Editing a nanobody against growth inhibitor PemK

The target was growth inhibitor PemK from Alphaproteobacteria: MTDSQQPDLGDVWVYPFLWSREAARGETEGRKERPVSLLLLSRNAKGEVETLLAPITSQPSEGNAFAVEVPEIEKRRAGLDQTIRLWVIADEVNTDIPAKSYYFEPGNRIGGFSKPFVKKVQAVLIEAVRARKLRQTPRR

The starting binder was this nanobody, numbered sequentially along its chain: QLQLVESGGGLVQAGGSMRLSCAASGSISDSIIGWHRQAPGKQRELVAAILGDATAYDDSVKGRFTISRDNTKNTVYLQMNSLKVEDTAVYYCARYSFGSGGSDYWGQGTQVTVSS

Predicted starting complex, target first:
């Protein structure tokens, strides 16, 4: 393996995220690319690396307990727009296998969150799992 | 293939304590591991989960149960204190899977019986 572009925990990528409401309407492509955070990487039984991708948005749903605001320093680390407030949405994710993905293109990595911030977001994610509120949309 | 083996169950008096272990055949440091329980006639429910240092608990066990992990032994624990008769169930540990490429890994379960 010679490519430093391999996905890693905490990476932030530009990705055509598909919201679960869009998937429920039968859409199979994200409407536009947006930043996503890689919150988990795991090997499946076939040895493939699967990832869990949380969207980053300036417009979280009102009152969403699973939205984690991105601090200024983390926006800089992640290559995100520093002029607006942004949130990672930890209860609505896409899942993908980067090595086989049509949507996970090399060169789209824009930065990464620190390990402490990733752990903070993961804490919110695991609470969404416990509460049975995590929505997953598999991408191919 | 990852294998999960539960141990530590048994009979205990109400108000007592018990610690369950979930031994994994490989690394679980990057995994969501959960303790689930299933009482007779009821659906299996997640009572505690861990990812790294982050933990989450069902309201029915908060303050009484503690999930923890020892990465050097690839083992996840569930410390159960102040046990109640309603905690009687088969307890399973599981590794959460996501995406279309896998399913959860489950242990065979360990019985916990709380008598009054």
């Amino acid at each position: 393996m010679t490519d430093s572009q391999q996905p890693d925990l905490g990476d932030v990528w530009v990705y055509p995220f598909l919201w679960s409401r869009e998937a429920a309407r039968g859409e199979t492509e994200g409407r536009k690319e947006r930043p996503v955070s890689l919150l988990l990487l795991s090997r499946n039984a076939k040895g493939e690396v699967e990832t869990l991708l949380a969207p980053i948005t300036s417009q979280p749903s009102e009152g969403n307990a699973f939205a984690v605001e991105v601090p200024e320093i983390e926006k800089r680390r992640a290559g995100l727009d520093q002029t607006i407030r942004l949130w990672v949405i930890a209860d609505e994710v896409n899942t993908d296998i980067p090595a086989k993905s049509y949507y996970f293109e090399p060169g789209n990595r824009i930065g990464g969150f620190s390990k402490p911030f990733v752990k903070k977001v993961q804490a919110v994610l695991i609470e969404a799992v416990r509460a049975r509120k995590l929505r997953q949309t598999p991408r191919r | 293939q990852l294998q999960l083996v539960e141990s530590g169950g048994g009979l205990v008096q109400a108000g007592g304590s018990m610690r369950l272990s979930c031994a994994a055949s490989g690394s679980i440091s990057d995994s969501i591991i959960g303790w689930h329980r299933q009482a007779p006639g009821k659906q299996r429910e997640l009572v505690a989960a861990i990812l790294g240092d982050a933990t989450a608990y069902d309201d029915s066990v908060k303050g009484r149960f503690t999930i923890s992990r020892d990465n050097t032994k690839n083992t996840v624990y569930l410390q159960m204190n102040s046990l109640k008769v309603e905690d009687t169930a088969v307890y399973y540990c599981a590794r959460y899977s996501f995406g279309s490429g896998g399913s959860d890994y489950w242990g065979q379960g360990t019985q916990v019986t709380v008598s009054s």

Every structure and binding outcome here came from prediction, with nothing measured in the lab.

Design 1 was D58G+S100G, and my guess from the prediction was that it left binding about unchanged. In the binder's CDR2, Asp58 had formed a salt bridge with target Arg130, which glycine only grazed. Binder position 100, in CDR3, had no stable contact either way, while nearby Ser97 gained a backbone hydrogen bond to target Gln136. The salt bridge may have been dispensable, or its loss offset. The starting sequence stayed the parent, meaning the best design so far.

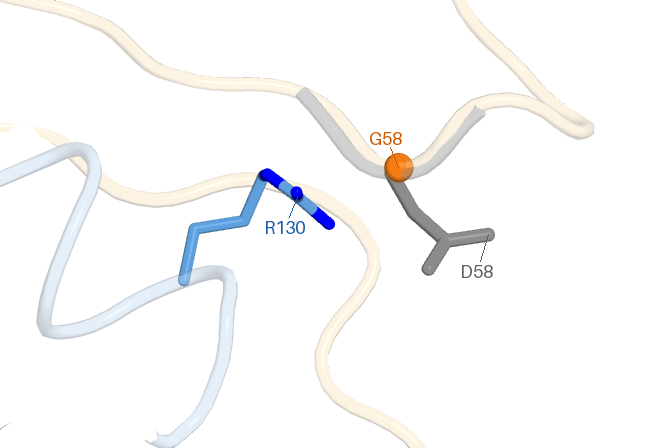
D58G beside target Arg130, with the old side chain in gray, the new one in orange and the target in blue. Dashes in these pictures mark polar contacts in a single prediction; the discussion ignores those that don't recur across predictions.

With T55V+G99I present, the binder's hold was predicted to loosen. Binder position 55 brushed target Ile126 before and after, and position 99 traded faint contact with target Thr95 and Gln136 for faint contact with Glu50. The larger changes lay elsewhere: binder Ile32 left target Leu40, and binder Phe98 left target Ser42 and Glu50 for Gln136. New backbone hydrogen bonds from binder Asp30 and Phe98 apparently did not compensate. Neither edit was kept.

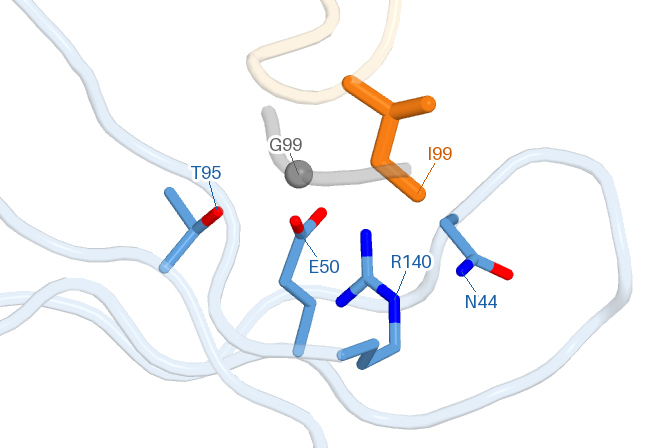
G99I with target Asn44, Glu50, Thr95 and Arg140.

Next came I32F, and predicted affinity worsened. Ile32, in the binder's CDR1, had rested against target Leu40 and Ile126. Phenylalanine kept Ile126 but reached Val129 in place of Leu40. Some new packing appeared elsewhere, but binder Ala49 came off target Ile126, binder Ala56 came off target Arg130, and binder Asp53 lost its salt bridge to target Lys119. I inferred that the ring, although suitably hydrophobic, was bulky enough to unseat CDR2.

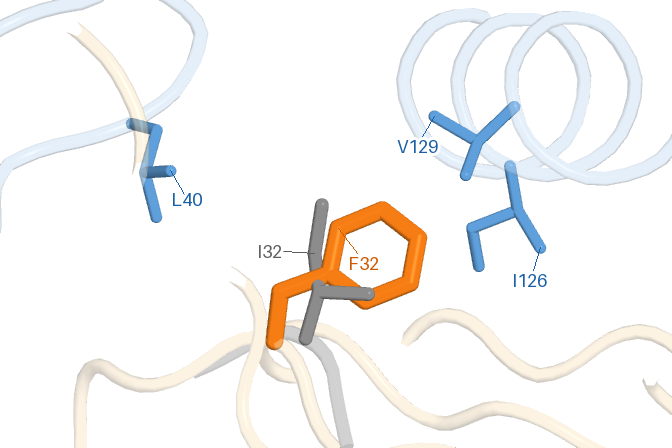
I32F among target Leu40, Ile126 and Val129.

The A56Y+F98Y variant looked, as modelled, like a far worse binder than the parent. Binder Ala56 had sat against target Ile126 and Arg130, and binder Phe98 had covered target Leu40, Ser42, Glu50, Thr51 and Leu52. The variant could not be placed reliably on the target, so there were no new contacts to read. Crowding at 56 or a poorly accommodated hydroxyl at 98 were both plausible, and the pair could not separate them.

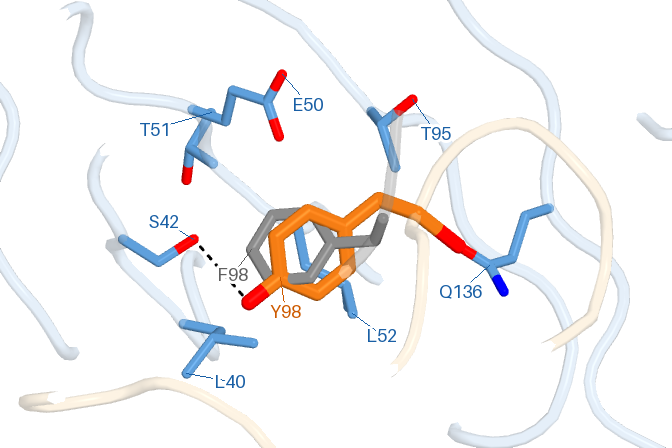
F98Y with target residues including Leu40, Ser42, Glu50 and Leu52.

Introducing I50Y+S100A sharply lowered the computed affinity. Binder position 50, in CDR2, only skimmed target Ile126 with either side chain, and position 100 still had no lasting contact. Yet the whole binder shifted. Its Ile32 left target Leu40, its Asp53 lost the bridge to target Lys119, and its Ala54 slid from target Ala123 to Lys119. A larger residue at 50 may have disturbed the loop from behind, though that edit was never tested alone.

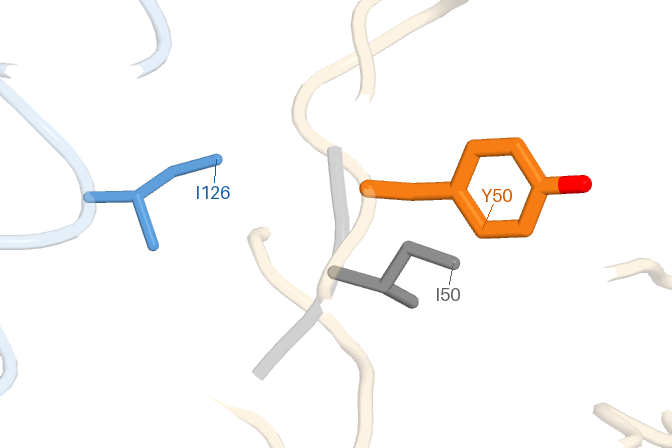
I50Y next to target Ile126.

For D30S+I32Y, my reading of the prediction was much weaker binding. In the binder's CDR1, Ser30 settled against target Leu41, which aspartate had only brushed. Binder Tyr32 behaved like the earlier phenylalanine, meeting target Ile126 and Val129 and giving up Leu40. The same contacts of binder Ala49, Asp53 and Ala56 disappeared again. That repetition suggested an aromatic ring fitted poorly at 32, although D30S could have added to the damage.

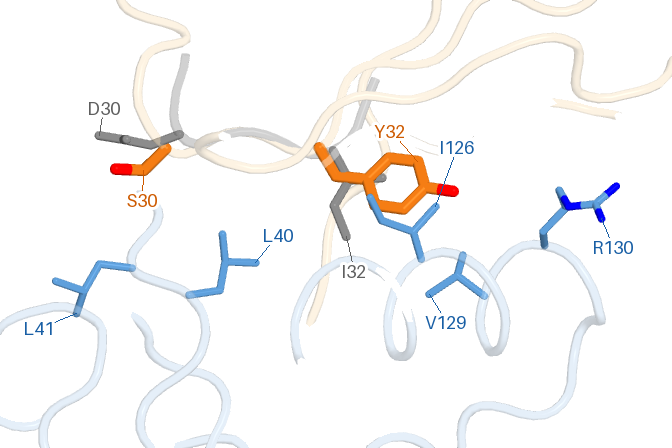
D30S+I32Y with target Leu40, Leu41, Ile126, Val129 and Arg130.

With L51I+G99N in place, the binder's grip was expected to loosen greatly. Binder Ile51 kept leucine's packing against target Leu40 and Gln122 and added Ile126, while binder Asn99 made a hydrogen bond to target Glu50 that glycine had lacked. These contacts did not explain the result. Branching near the backbone or giving up a flexible glycine can introduce strain, but that was only a possibility here.

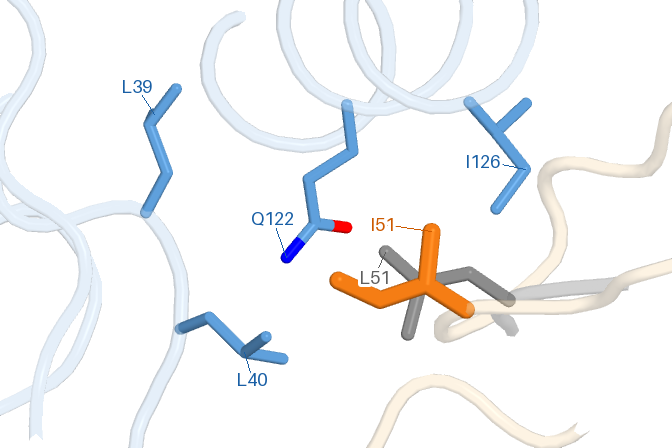
L51I with target Leu39, Leu40, Gln122 and Ile126.

Design 8 carried D53S+Y57W, and modelled affinity fell a long way. Binder Asp53 had paired its negative charge with target Lys119, which neutral serine hardly reached. Binder Tyr57 had made a backbone hydrogen bond to target Arg130, whereas tryptophan had only glancing contact with Glu127 and Arg130. CDR2 thus lost polar anchors toward both ends of the target helix it lay along, and either loss could have mattered.

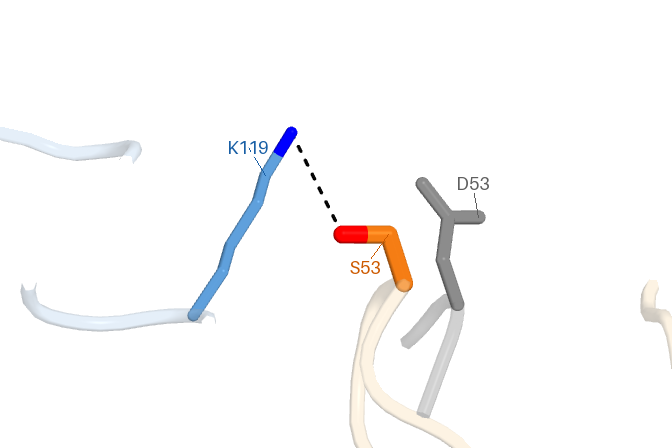
D53S facing target Lys119.

The G102R variant looked like neither a better nor a worse binder than the parent in the prediction. This CDR3 position made no persistent contact with the target as glycine or as arginine, so the added charge presumably found no partner. The edit was not carried forward.

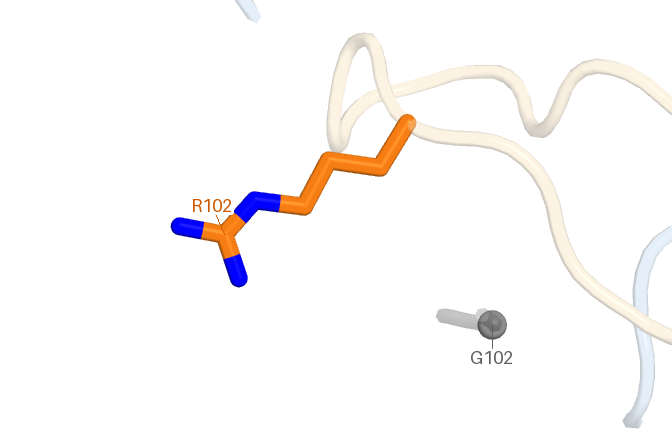
G102R with the old binder laid onto the new pose and no target residue near enough to draw.

Putting D53W into the binder greatly reduced its predicted affinity. Tryptophan gave up the salt bridge and instead lay against target Leu9, Lys115, Val118 and Lys119, with a backbone hydrogen bond to Gln122. Binder Arg95 also gained a hydrogen bond to target Ser42. As a single edit, this was good evidence that a compact negative charge beside the lysine was worth more than broad packing.

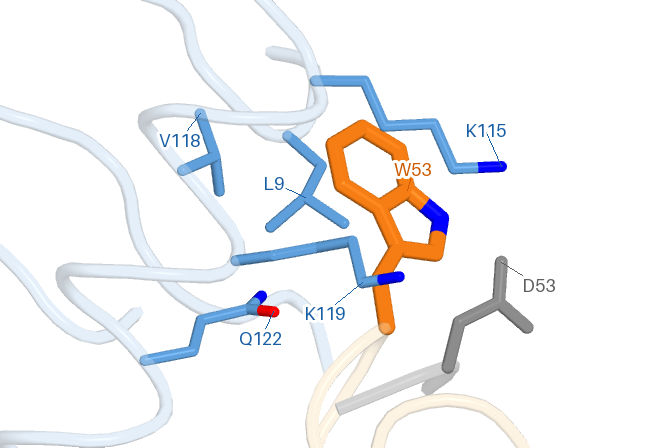
D53W with target Leu9, Lys115, Val118, Lys119 and Gln122, the old binder overlaid on the new pose.

My guess for S31A+A56S, going by the model, was that it strengthened binding. Binder position 31 had no stable target contact before or after. Binder Ser56 kept alanine's packing against target Ile126 and Arg130, added Glu127, and hydrogen bonded to both Glu127 and Arg130. Binder Ser97 also gained a backbone hydrogen bond to target Gln136. A small hydroxyl group fitting among charged helix residues seemed the likelier explanation, but neither edit was isolated. This design became the parent.

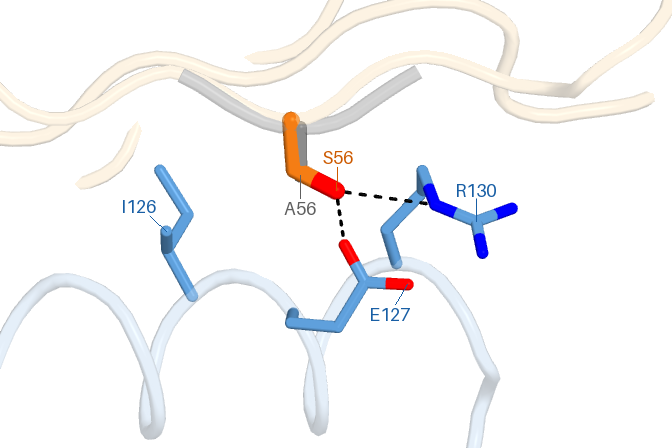
A56S with target Ile126, Glu127 and Arg130.

Once S100Y was added to that parent, the hold on the target was predicted to slacken. Binder Ser100 had only grazed target Gln136, while tyrosine reached Pro138 and Arg140 at the target's C-terminal end. Meanwhile binder Ser97 lost its bond to target Gln136, binder Tyr96 left target Leu134, and binder Asp30 left target Leu41. Reaching that tail may have pulled CDR3 off more useful contacts. The edit was dropped.

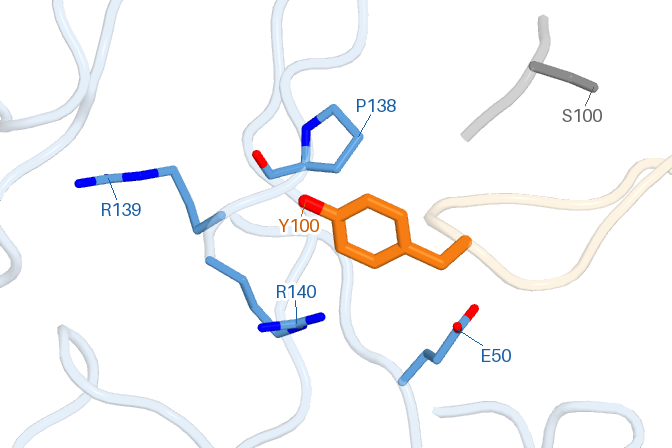
S100Y with target Glu50, Pro138, Arg139 and Arg140, the old binder superposed on the new pose.

Then came L51M+A54W, for which computed affinity worsened drastically. In the parent, binder Leu51 had lain against target Leu40 and Gln122, and binder Ala54 against target Ala123. No trustworthy arrangement emerged for the new complex. Tryptophan may have been too large to sit against the helix, but the more flexible methionine could not be cleared of blame.

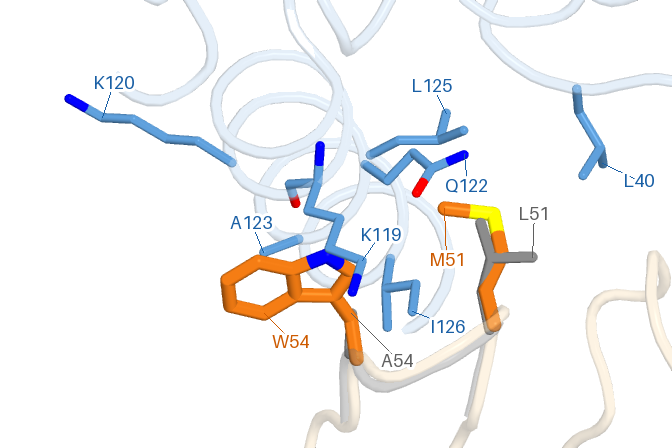
L51M+A54W with target residues including Leu40, Lys119, Gln122 and Ala123.

The A54L variant looked like a better binder than the parent when modelled. Where binder Ala54 had met only target Ala123, leucine spanned Lys119, Gln122 and Ala123. It probably filled space along the helix, since the carbon stretches of lysine and glutamine offer surface to an aliphatic side chain. Binder Arg95 gained a hydrogen bond to target Ser42, while binder Asp30, Ile32 and Phe98 lost packing on target Leu41, Ile126 and Thr51, respectively. A54L joined S31A+A56S in the new parent.

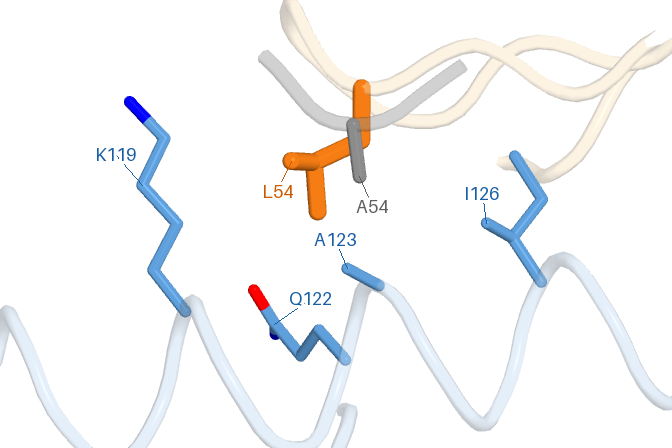
A54L with target Lys119, Gln122, Ala123 and Ile126.

Introducing S100Y+G101D kept the predicted affinity about where it was. Binder Ser100 had lightly touched target Glu50 and Pro138, but neither Tyr100 nor Asp101 engaged the target consistently. Binder Phe98 regained target Thr51. This time tyrosine did not settle on the tail, which might explain the milder outcome, although both its neighbor and the parent differed from before. Neither edit was retained.

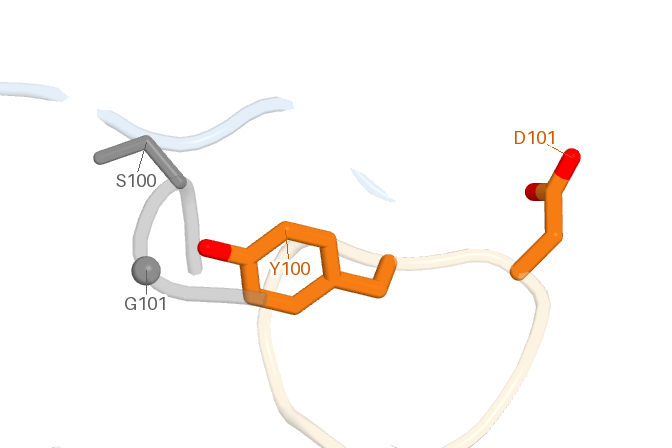
S100Y+G101D with the old binder laid onto the new pose and no target residue within drawing range.

For L54Y, I took the prediction to mean far weaker binding. Binder Tyr54 held on to target Ala123 but lost leucine's packing against Lys119 and Gln122. Binder Arg95 lost its bond to target Ser42, though binder Leu51 picked up target Ile126. The benefit of leucine therefore seemed to come from shape more than size, with a rigid ring unable to follow the same surface. Leu54 stayed.

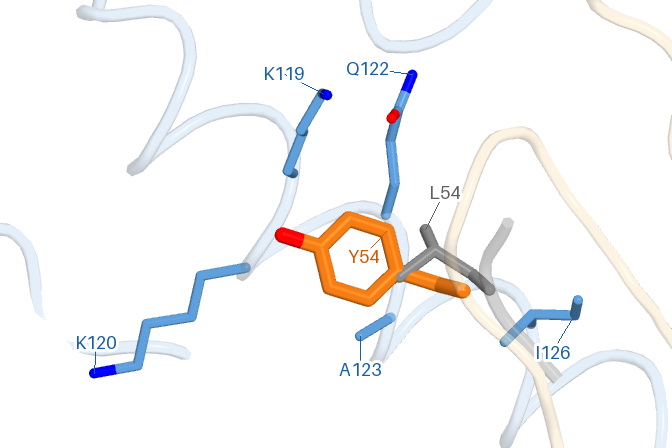
L54Y with target Lys119, Lys120, Gln122, Ala123 and Ile126.

With D53L+L54G present, the binder's hold was computed to loosen severely. Binder Leu53 replaced the salt bridge with packing on target Leu9, Lys115 and Lys119, and binder Gly54 had no side chain to lay along the helix. Both made backbone hydrogen bonds to target Gln122, but the binder moved, its Ile32, Ala49 and Leu51 leaving target Leu40, Ile126 and Gln122, respectively. Removing the charge and the neighboring leucine together probably cost CDR2 its alignment.

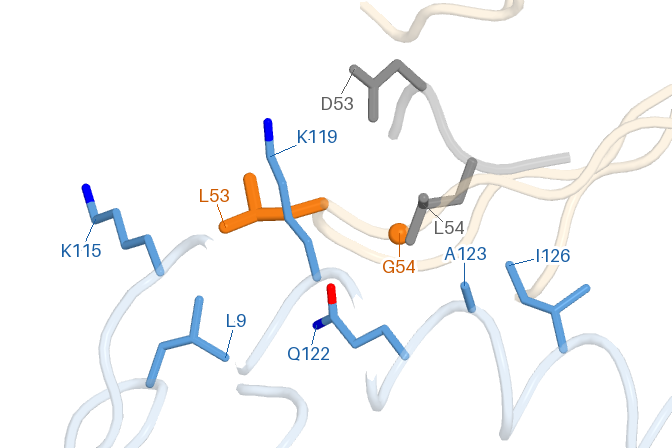
D53L+L54G with target Leu9, Lys115, Lys119, Gln122, Ala123 and Ile126.

Design 18 was A49N+S56Y, and its expected affinity was far worse. Binder Ala49 and Ser56 had both sat against target Ile126, with the serine also bonding to target Glu127 and Arg130. As with the earlier tyrosine at 56, the binder's placement was too uncertain to interpret. I suspected too little room for a ring there, though both designs carried a second edit.

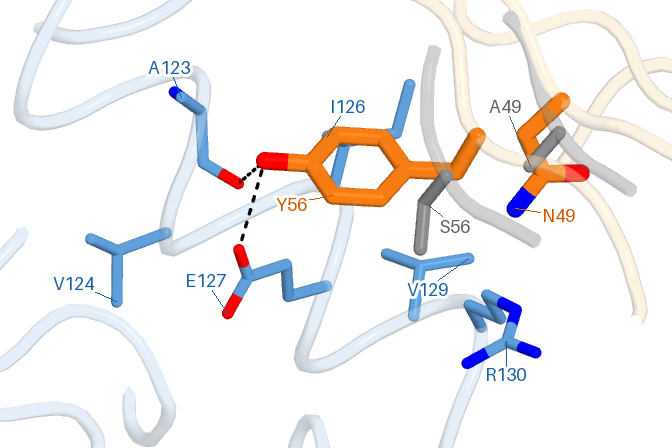
A49N+S56Y with target residues including Ile126, Glu127 and Arg130.

The best design overall was design 14, carrying S31A+A54L+A56S. It was predicted to bind better than the start, with a confidently modelled interface.

Its sequence was: QLQLVESGGGLVQAGGSMRLSCAASGSISDAIIGWHRQAPGKQRELVAAILGDLTSYDDSVKGRFTISRDNTKNTVYLQMNSLKVEDTAVYYCARYSFGSGGSDYWGQGTQVTVSS

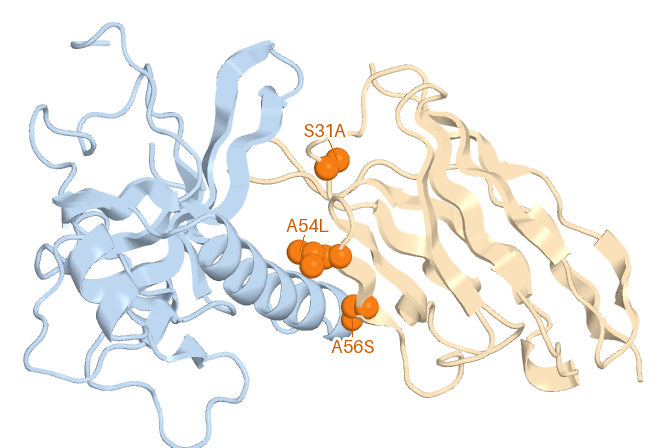
The whole final complex, with the target pale blue, the binder pale orange and the side chains from S31A+A54L+A56S as orange spheres.

Against PemK, the predictions favored a CDR2 closely fitted to the target helix from Lys119 to Arg130. On the binder, that meant a negative Asp53 for target Lys119, an aliphatic Leu54 across target Lys119, Gln122 and Ala123, and a small, polar Ser56 bonding to target Glu127 and Arg130. Binder Ala49 sat against target Ile126, while binder Leu46, Tyr57 and Asp58 surrounded target Arg130, with Asp58 appearing replaceable. Beside these, binder Ile32, Leu51 and Phe98 supplied hydrophobic cover for target Leu40, binder Tyr96 met target Val129, and binder Arg95 hydrogen bonded to target Ser42 and the Arg43 backbone.

The predictions disfavored aromatic rings at binder positions 32 and 54 and every design that gave up Asp53. On the weaker evidence of paired edits, they also argued against tyrosine at 50 or 56 and against replacing Leu51. Edits at binder positions 99 to 102 brought no gain, and extra contacts were no sure sign of improvement. What the predictions favored was matched charge and modestly sized side chains that kept the binder seated along the helix.